Interviewer: The target is a GCN5-related N-acetyltransferase from Gloeothece: MEWNIRLANLEDFPQIHQLIKQVFEENSKYEMTEEGQKNFLLFIQTHELISRSQNGAEFWVCEADAKIVGVIEFAYYNHIYLYFVEKNYRGQGVGKALFNQIKTRVKGDITANSTAYALPVYLKLGFVQNGKLFTRKGISAYPVMYKRD

The starting design is a 92-residue minibinder: MSKEEMEKIYEEFMKIVDEEAKDLDKEDVEELKKLFKKLLKKELEQGEKGGPYLLKIYSIAKMTLELPMPPKQKNKQVKYMIKDIKEMLKKL

Backbone model:
Amino acid sequence: MEWNIRLANLEDFPQIHQLIKQVFEENSKYEMTEEGQKNFLLFIQTHELISRSQNGAEFWVCEADAKIVGVIEFAYYNHIYLYFVEKNYRGQGVGKALFNQIKTRVKGDITANSTAYALPVYLKLGFVQNGKLFTRKGISAYPVMYKRD
Amino acid sequence: MSKEEMEKIYEEFMKIVDEEAKDLDKEDVEELKKLFKKLLKKELEQGEKGGPYLLKIYSIAKMTLELPMPPKQKNKQVKYMIKDIKEMLKKL
Repeated sequence: MEWNIRLANLEDFPQIHQLIKQVFEENSKYEMTEEGQKNFLLFIQTHELISRSQNGAEFWVCEADAKIVGVIEFAYYNHIYLYFVEKNYRGQGVGKALFNQIKTRVKGDITANSTAYALPVYLKLGFVQNGKLFTRKGISAYPVMYKRD
Repeated sequence: MSKEEMEKIYEEFMKIVDEEAKDLDKEDVEELKKLFKKLLKKELEQGEKGGPYLLKIYSIAKMTLELPMPPKQKNKQVKYMIKDIKEMLKKL
């Protein structure tokens, strides 16, 4: 499978929304309460994604055959907000390539909030757990950190 | 930006901080609020050219303080905003 990493453009955000919603339906929603699911779905609305991209968030995508198959949102300050790879493209280096792009953007430590499902992925990338499991607005997450020198 | 728009951004920023930063380091939160107030005063002095720095910091606060984040990480976001506001004030 051939794919490339690039910065998202305005026309990508409907596909980005659909990708995230698909992954959410597959596994992420089962780690959230009903309230958490509603809050997450509002957070990923196409107009919300566009608004954040216009206010300093960087969205990098993986494109394969004109289809968005991976996305990472990186924004103020040094934090990964969204990080998703389409099921059929997992285990092929897409996630690592997306993260490597972010590493070129900052010199400092990088943080994220991981689901239980995604935690092994972050650990394999070199993140460490940076606190205990916490829950806010119905979403539970492990804080993780990639330390930089 | 109009004076009314800048004052509305200020009020909305203060609401976000009061609601989302109440469990953070008190000294850092008060410094952030103090510096944002200074930024408002300085940008009002710019007339209709003022506002871009207020809008930028407000946008950052929405992206960081309203999202789920452990207090220690969130406090680092506050410290980064403080640094950015200080740099903005030097340019004004």

Where do they meet?

Designer: The binder's third and fourth helices lie against the target's Tyr76 and Tyr77. The loop between those helices crosses target strands bearing His79, Tyr81, Asn113, Phe134 and Arg136. Every structure here, and every gain, loss or tie, is computed rather than measured.

Interviewer: Binder Tyr80 rests against target Tyr77. True or false: tyrosine 80 to aspartate weakens binding.

Designer: False; predicted binding barely shifts, so the starting design remains the parent sequence. Aspartate still meets Tyr77, suggesting the binder's ring is dispensable, although hydrogen bonds elsewhere disappear.

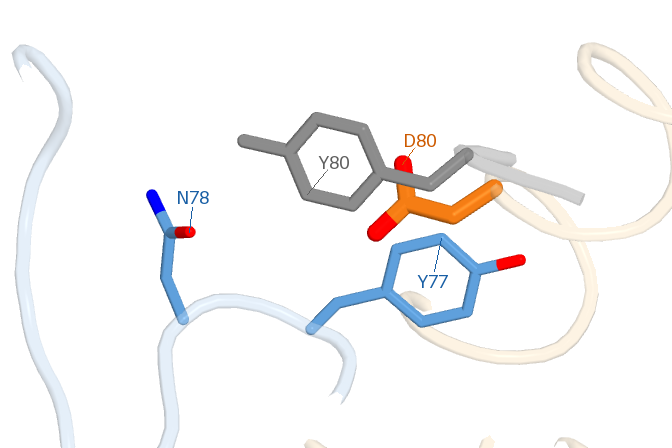
Tyrosine 80 to aspartate near target Tyr77 and Asn78, with the old side chain gray, the new orange and target residues blue. These views use one predicted model apiece and draw its polar contacts as dashes; the text counts only contacts that most of the models share.

Interviewer: Imagine isoleucine 60 to aspartate, proline 68 to aspartate and glutamine 77 to methionine. On the target, the isoleucine touches Tyr76 and Tyr77, the proline Asn113 and Arg136, and the glutamine Tyr77. How does affinity compare?

Designer: It is predicted to be far lower, with no reliable pose. Putting charge against aromatic rings may hurt, but the mutations can't be separated.

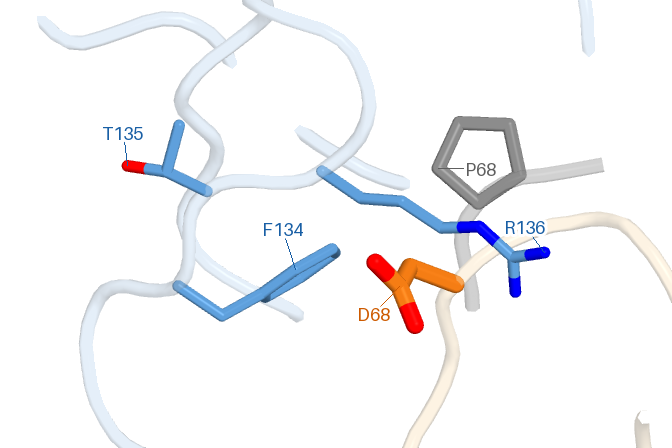
Proline 68 to aspartate near target Phe134 and Arg136.

Interviewer: Would isoleucine 60 to serine, at those same tyrosines, with methionine 69 to tyrosine, against target His79, be a step backward?

Designer: Yes, modelled binding worsens sharply, and the mutant's placement is uncertain. Losing isoleucine's hydrophobic bulk may contribute.

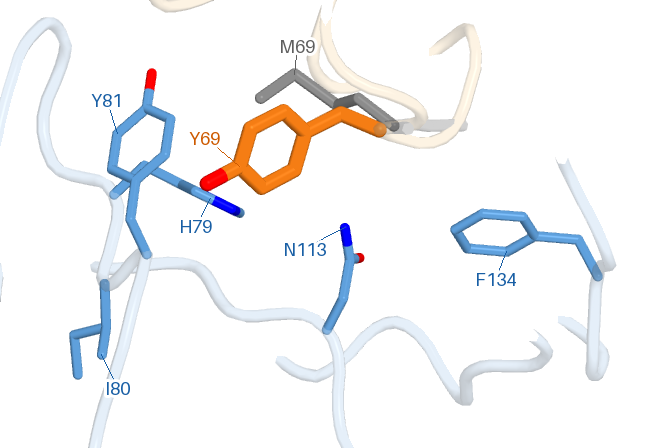
Methionine 69 to tyrosine, overlaid on the earlier pose, near target His79 and Tyr81.

Interviewer: Binder Leu55 has no steady partner, while Glu66's backbone bonds to target Arg136. True or false: leucine 55 to arginine with glutamate 66 to alanine weakens binding.

Designer: False, predicted binding strengthens, and this becomes the parent sequence. Arginine grazes target Asn55, alanine's backbone bonds to target Lys137, and binder Met69 gains target Tyr81. Other contacts vanish, so the cause is unclear.

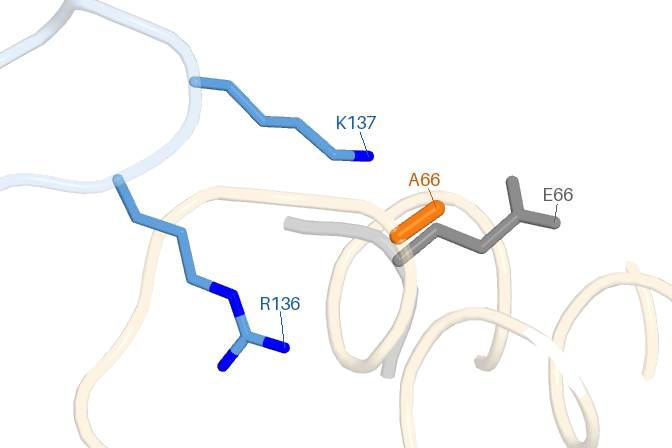
Glutamate 66 to alanine near target Arg136 and Lys137.

Interviewer: Imagine changing only proline 70 to glycine, where the ring leans on target Phe134. What happens to affinity?

Designer: It is expected to fall. Glycine holds no steady contact, and a regained backbone bond from binder Pro68 to target Asn113 apparently doesn't compensate.

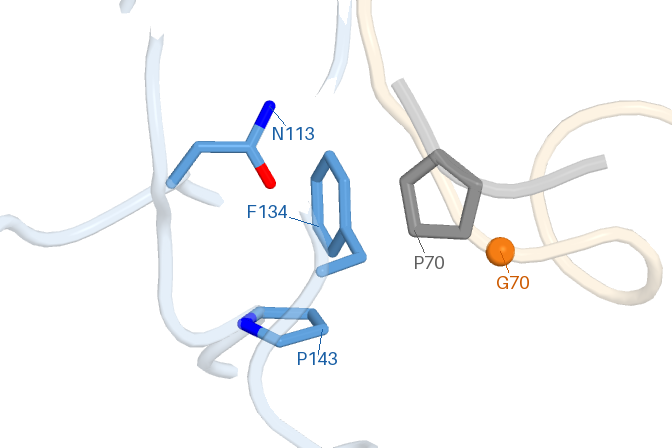
Proline 70 to glycine near target Asn113, Phe134 and Pro143.

Interviewer: Would arginine 55 to lysine, at the light contact with target Asn55, be a setback?

Designer: No, the prediction is more like standing still, and arginine stays. Lysine also grazes Asn55, so these long, positive side chains seem interchangeable here.

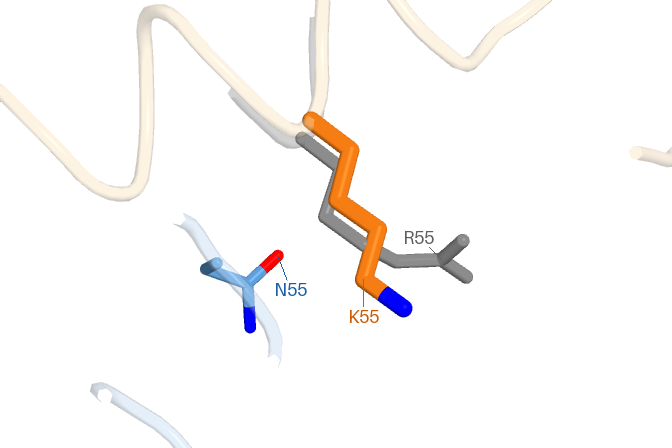
Arginine 55 to lysine beside target Asn55.

Interviewer: Take methionine 69 to tyrosine, proline 70 to lysine and glutamine 77 to histidine. On the target, methionine touches His79, Tyr81 and Arg136, proline meets Phe134, and glutamine brushes Tyr77. True or false: binding weakens.

Designer: True, as modelled. Tyrosine hydrogen-bonds to His79 and Tyr81, and histidine still brushes Tyr77, but lysine leaves Phe134. The new bonds may not repay that lost packing.

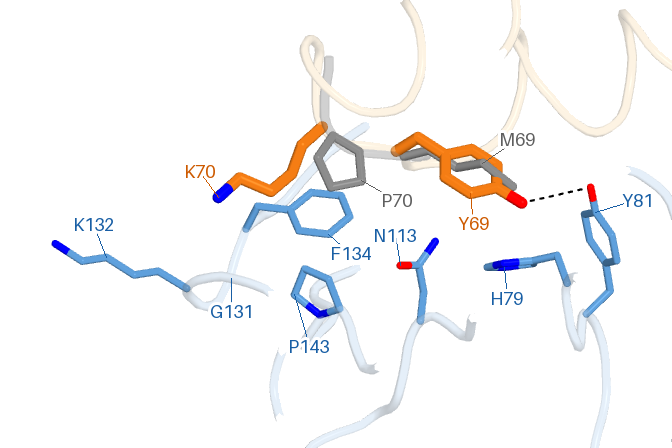
Methionine 69 to tyrosine and proline 70 to lysine near target His79, Tyr81 and Phe134.

Interviewer: Binder Lys56 lies along target Tyr76 and hydrogen-bonds to it. Picture lysine 56 to glutamate, plus proline 70 to glycine at the Phe134 contact. How does that compare?

Designer: Computed affinity is far lower, without a dependable pose. This is worse than the glycine alone, suggesting the charge reversal adds harm.

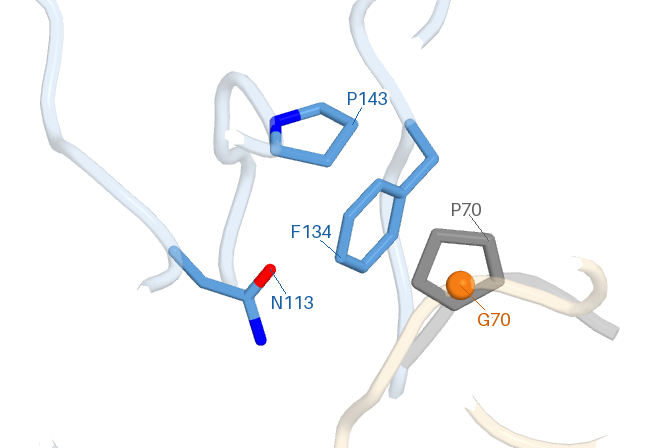
Proline 70 to glycine in the double mutant, near target Phe134 and Pro143.

Interviewer: Would lysine 56 to tyrosine alone, against the same Tyr76, be a step backward?

Designer: Yes, predicted binding worsens. Packing survives but the hydrogen bond goes, so lysine's amine probably matters.

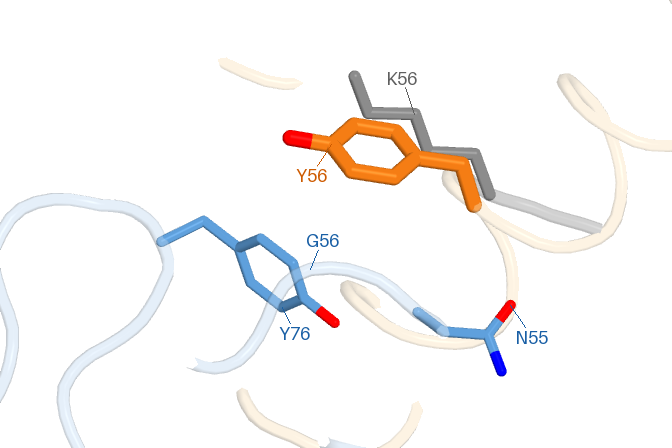
Lysine 56 to tyrosine near target Asn55 and Tyr76.

Interviewer: Consider lysine 56 to glutamate, isoleucine 60 to methionine and threonine 64 to glutamate. All three touch target Tyr76, threonine only lightly. True or false: this mutant binds more weakly.

Designer: True, and the predicted loss is large, with no trustworthy pose. Two carboxylates may suit this aromatic patch poorly.

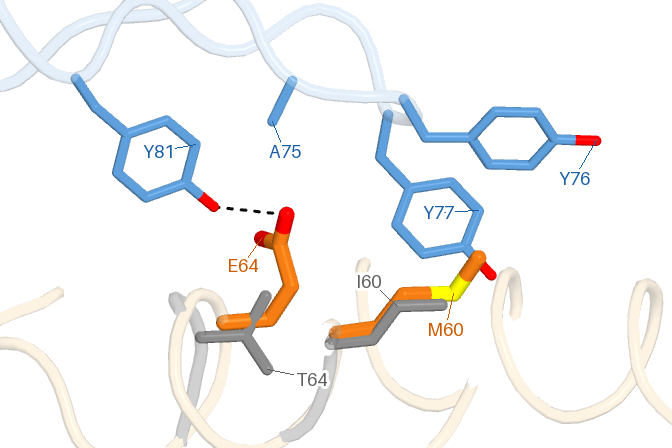
Isoleucine 60 to methionine and threonine 64 to glutamate near target Tyr76, Tyr77 and Tyr81.

Interviewer: Imagine glutamine 73 to histidine and aspartate 84 to methionine, replacing hydrogen-bond partners of target His79 and Tyr77, respectively. Where does affinity land?

Designer: Far below the parent sequence in the prediction, with no clear docking. Methionine can't reproduce aspartate's polar bond, which is one possible cause.

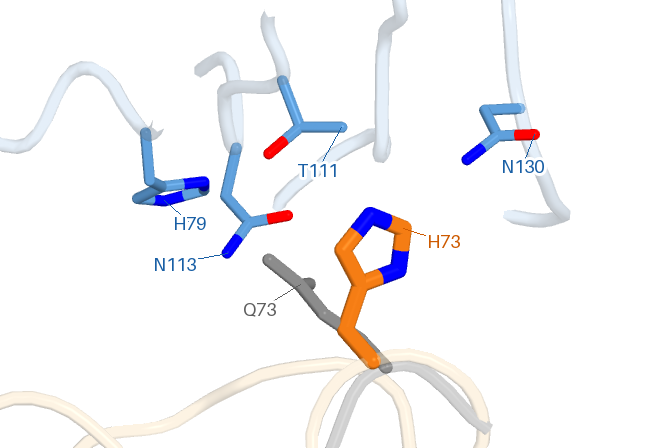
Glutamine 73 to histidine, overlaid on the earlier pose, near target His79 and Thr111.

Interviewer: Binder Glu20 forms salt bridges with target Arg136 and Lys137, and binder Met69 sits on target His79 and Tyr81. Would glutamate 20 to aspartate with methionine 69 to glutamate lose ground?

Designer: Yes, modelled binding worsens. The shorter aspartate reaches only Lys137, and the new glutamate trades ring packing for a bond to target Asn113. Either loss could matter.

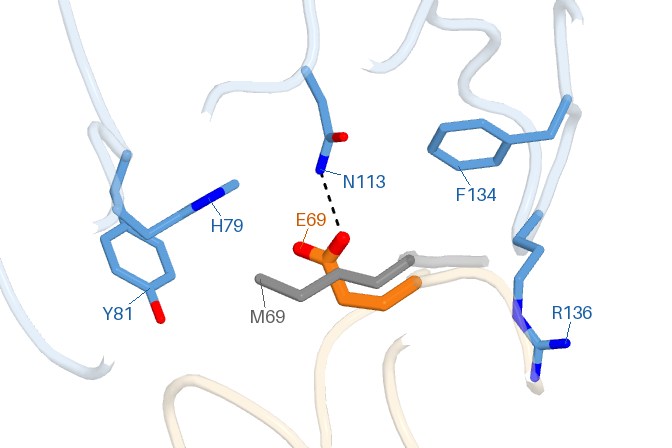
Methionine 69 to glutamate near target His79, Tyr81 and Asn113.

Interviewer: Binder Leu67 nestles against target Phe43 and Tyr81, while binder Lys72 lacks a steady partner. True or false: leucine 67 to serine with lysine 72 to proline weakens binding.

Designer: False, it is predicted to strengthen, and both carry forward. Serine just skims target Arg136 and Lys137, proline has no stable contact, and binder Gln77 regains a bond to target Tyr77. These contacts explain little; perhaps the loop's preferred shape changes.

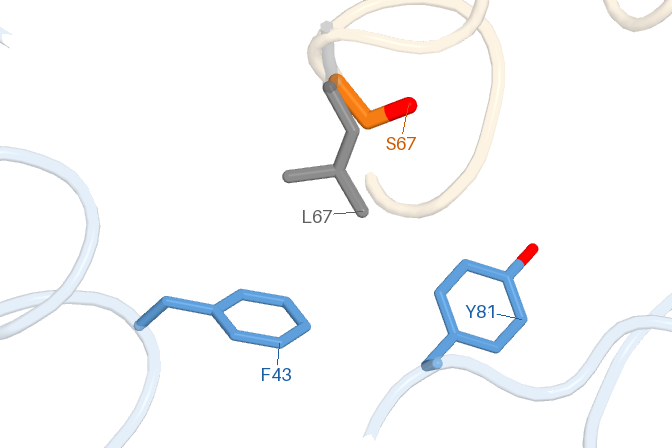
Leucine 67 to serine near target Phe43 and Tyr81.

Interviewer: Now imagine proline 70 to glycine in this parent sequence, where proline touches target Phe134 and Pro143. How does affinity compare?

Designer: This time predicted affinity is higher, and glycine is kept. The pose shifts: glycine's backbone bonds to target Asn113 and Arg136, binder Ser67 meets target Phe43, and binder Pro68 reaches target Asn39. Glycine's flexibility seems useful only in the altered loop.

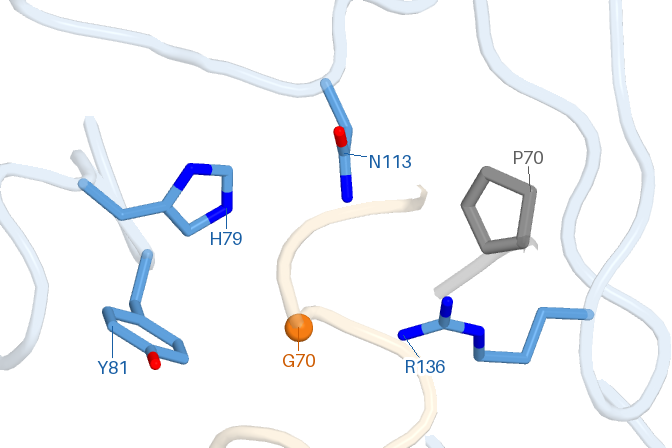
Proline 70 to glycine near target Asn113 and Arg136, with the old binder overlaid on the new pose.

Interviewer: Binder Met63 presses against target Arg52, Ala75 and Tyr81. Would methionine 63 to lysine, with glycine 70 to leucine at those backbone bonds, be a step backward?

Designer: Yes, a large one by the prediction. Lysine loses Ala75, leucine keeps the Asn113 bond, and binder Pro71 and Pro72 lose contacts. Positive charge beside Arg52 or a crowded loop could be responsible.

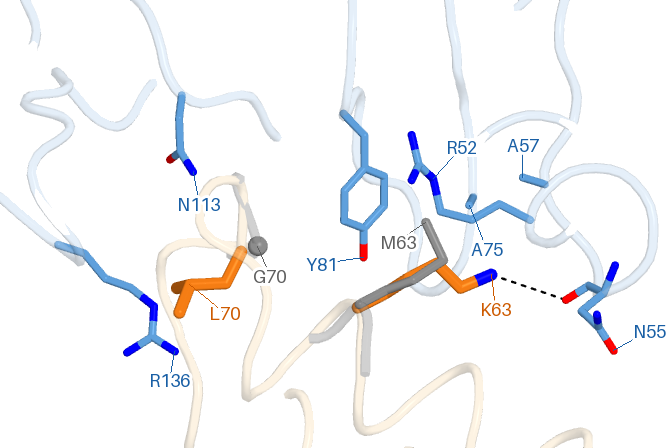
Methionine 63 to lysine and glycine 70 to leucine near target Arg52, Tyr81 and Arg136.

Interviewer: Take methionine 69 to threonine, lysine 76 to leucine and tyrosine 80 to arginine. Methionine now lies against target Phe40 and Phe43, lysine has no steady partner, and tyrosine touches target Tyr77. True or false: binding weakens.

Designer: False, computed binding strengthens, making this the parent sequence. Threonine keeps both phenylalanines and adds packing and a hydrogen bond with target Tyr81. Arginine's backbone bonds to Tyr77, while leucine makes no lasting contact. The added bonds may help, though no mutation is isolated.

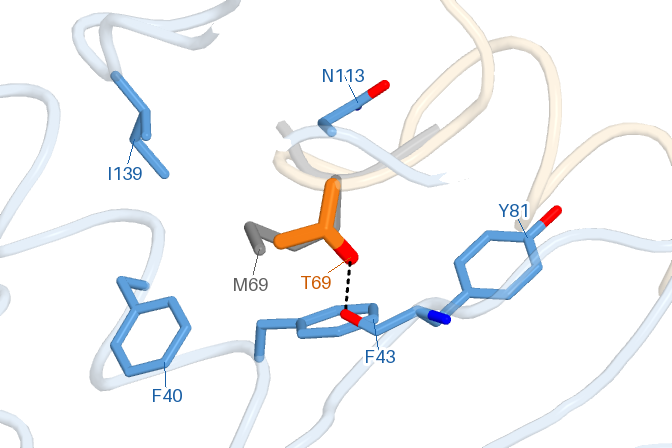
Methionine 69 to threonine near target Phe40, Phe43 and Tyr81.

Interviewer: Picture isoleucine 60 to leucine, against target Tyr76 and Tyr77, with lysine 62 to methionine, where lysine grazes target Glu48. What becomes of affinity?

Designer: It is predicted to drop. Leucine keeps both tyrosines, but methionine leaves Glu48 and binder Met81 loses Tyr77. Altered branching or the missing charge may explain it.

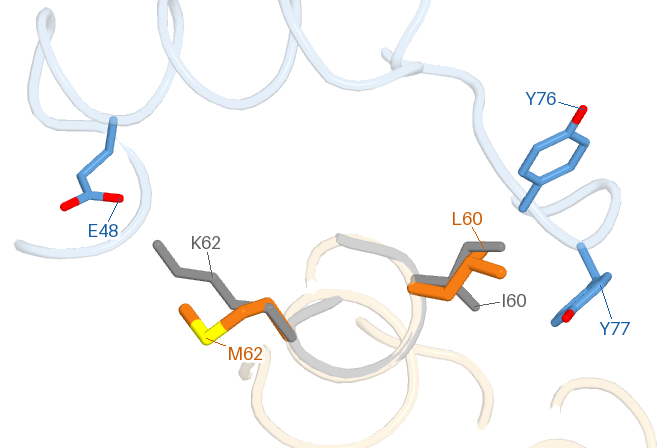
Isoleucine 60 to leucine and lysine 62 to methionine near target Glu48, Tyr76 and Tyr77.

Interviewer: Binder Ala66 skims target Arg136 and Lys137, and binder Gly70 bonds to target Asn113. Would alanine 66 to glutamate with glycine 70 to proline be a setback?

Designer: Yes, modelled binding worsens. Both residues make backbone bonds, but binder Ser67 loses target Phe43 and binder Thr64 loses its bond to target Arg136. Proline may be too rigid for this loop.

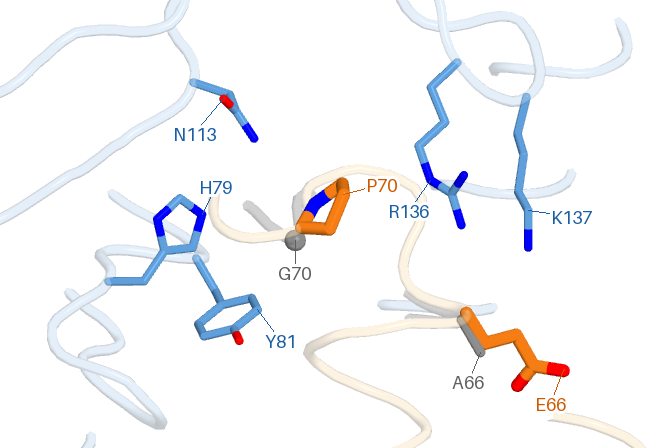
Glycine 70 to proline and alanine 66 to glutamate near target Asn113, Arg136 and Lys137.

Interviewer: Which design comes out best overall?

Designer: The mutant that introduces Thr69, Leu76 and Arg80, retaining Arg55, Ala66, Ser67, Gly70 and Pro72. It is predicted to bind far better than the start, with a confidently modelled interface: MSKEEMEKIYEEFMKIVDEEAKDLDKEDVEELKKLFKKLLKKELEQGEKGGPYLRKIYSIAKMTLASPTGPPQKNLQVKRMIKDIKEMLKKL

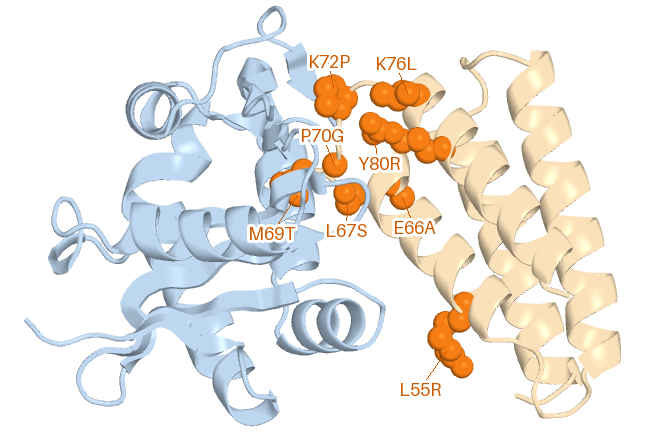
The final complex, with the target pale blue, the binder pale orange and side chains differing from the start as orange spheres.

Interviewer: What does this target want from a binder?

Designer: The predictions favor hydrophobic packing edged with hydrogen bonds around target Tyr76 and Tyr77. The binder supplies nonpolar Ile60 and Met81, an amine at Lys56 and a carboxylate at Asp84. Nearby, uncharged binder Met63 covers target Ala75 and Tyr81, while acidic binder Glu20 pairs with target Lys137.

In the binder's loop, they favor small residues among prolines: Ser67 and Thr69 against target Phe43, and Gly70 offering its backbone to target Asn113. They disfavor replacing binder Lys56 and, judging only from combined mutations, putting charge at 60, 63, 64 or 69 or removing Asp84. Context matters too: glycine at 70 is favored only once Ser67 and Pro72 are in place.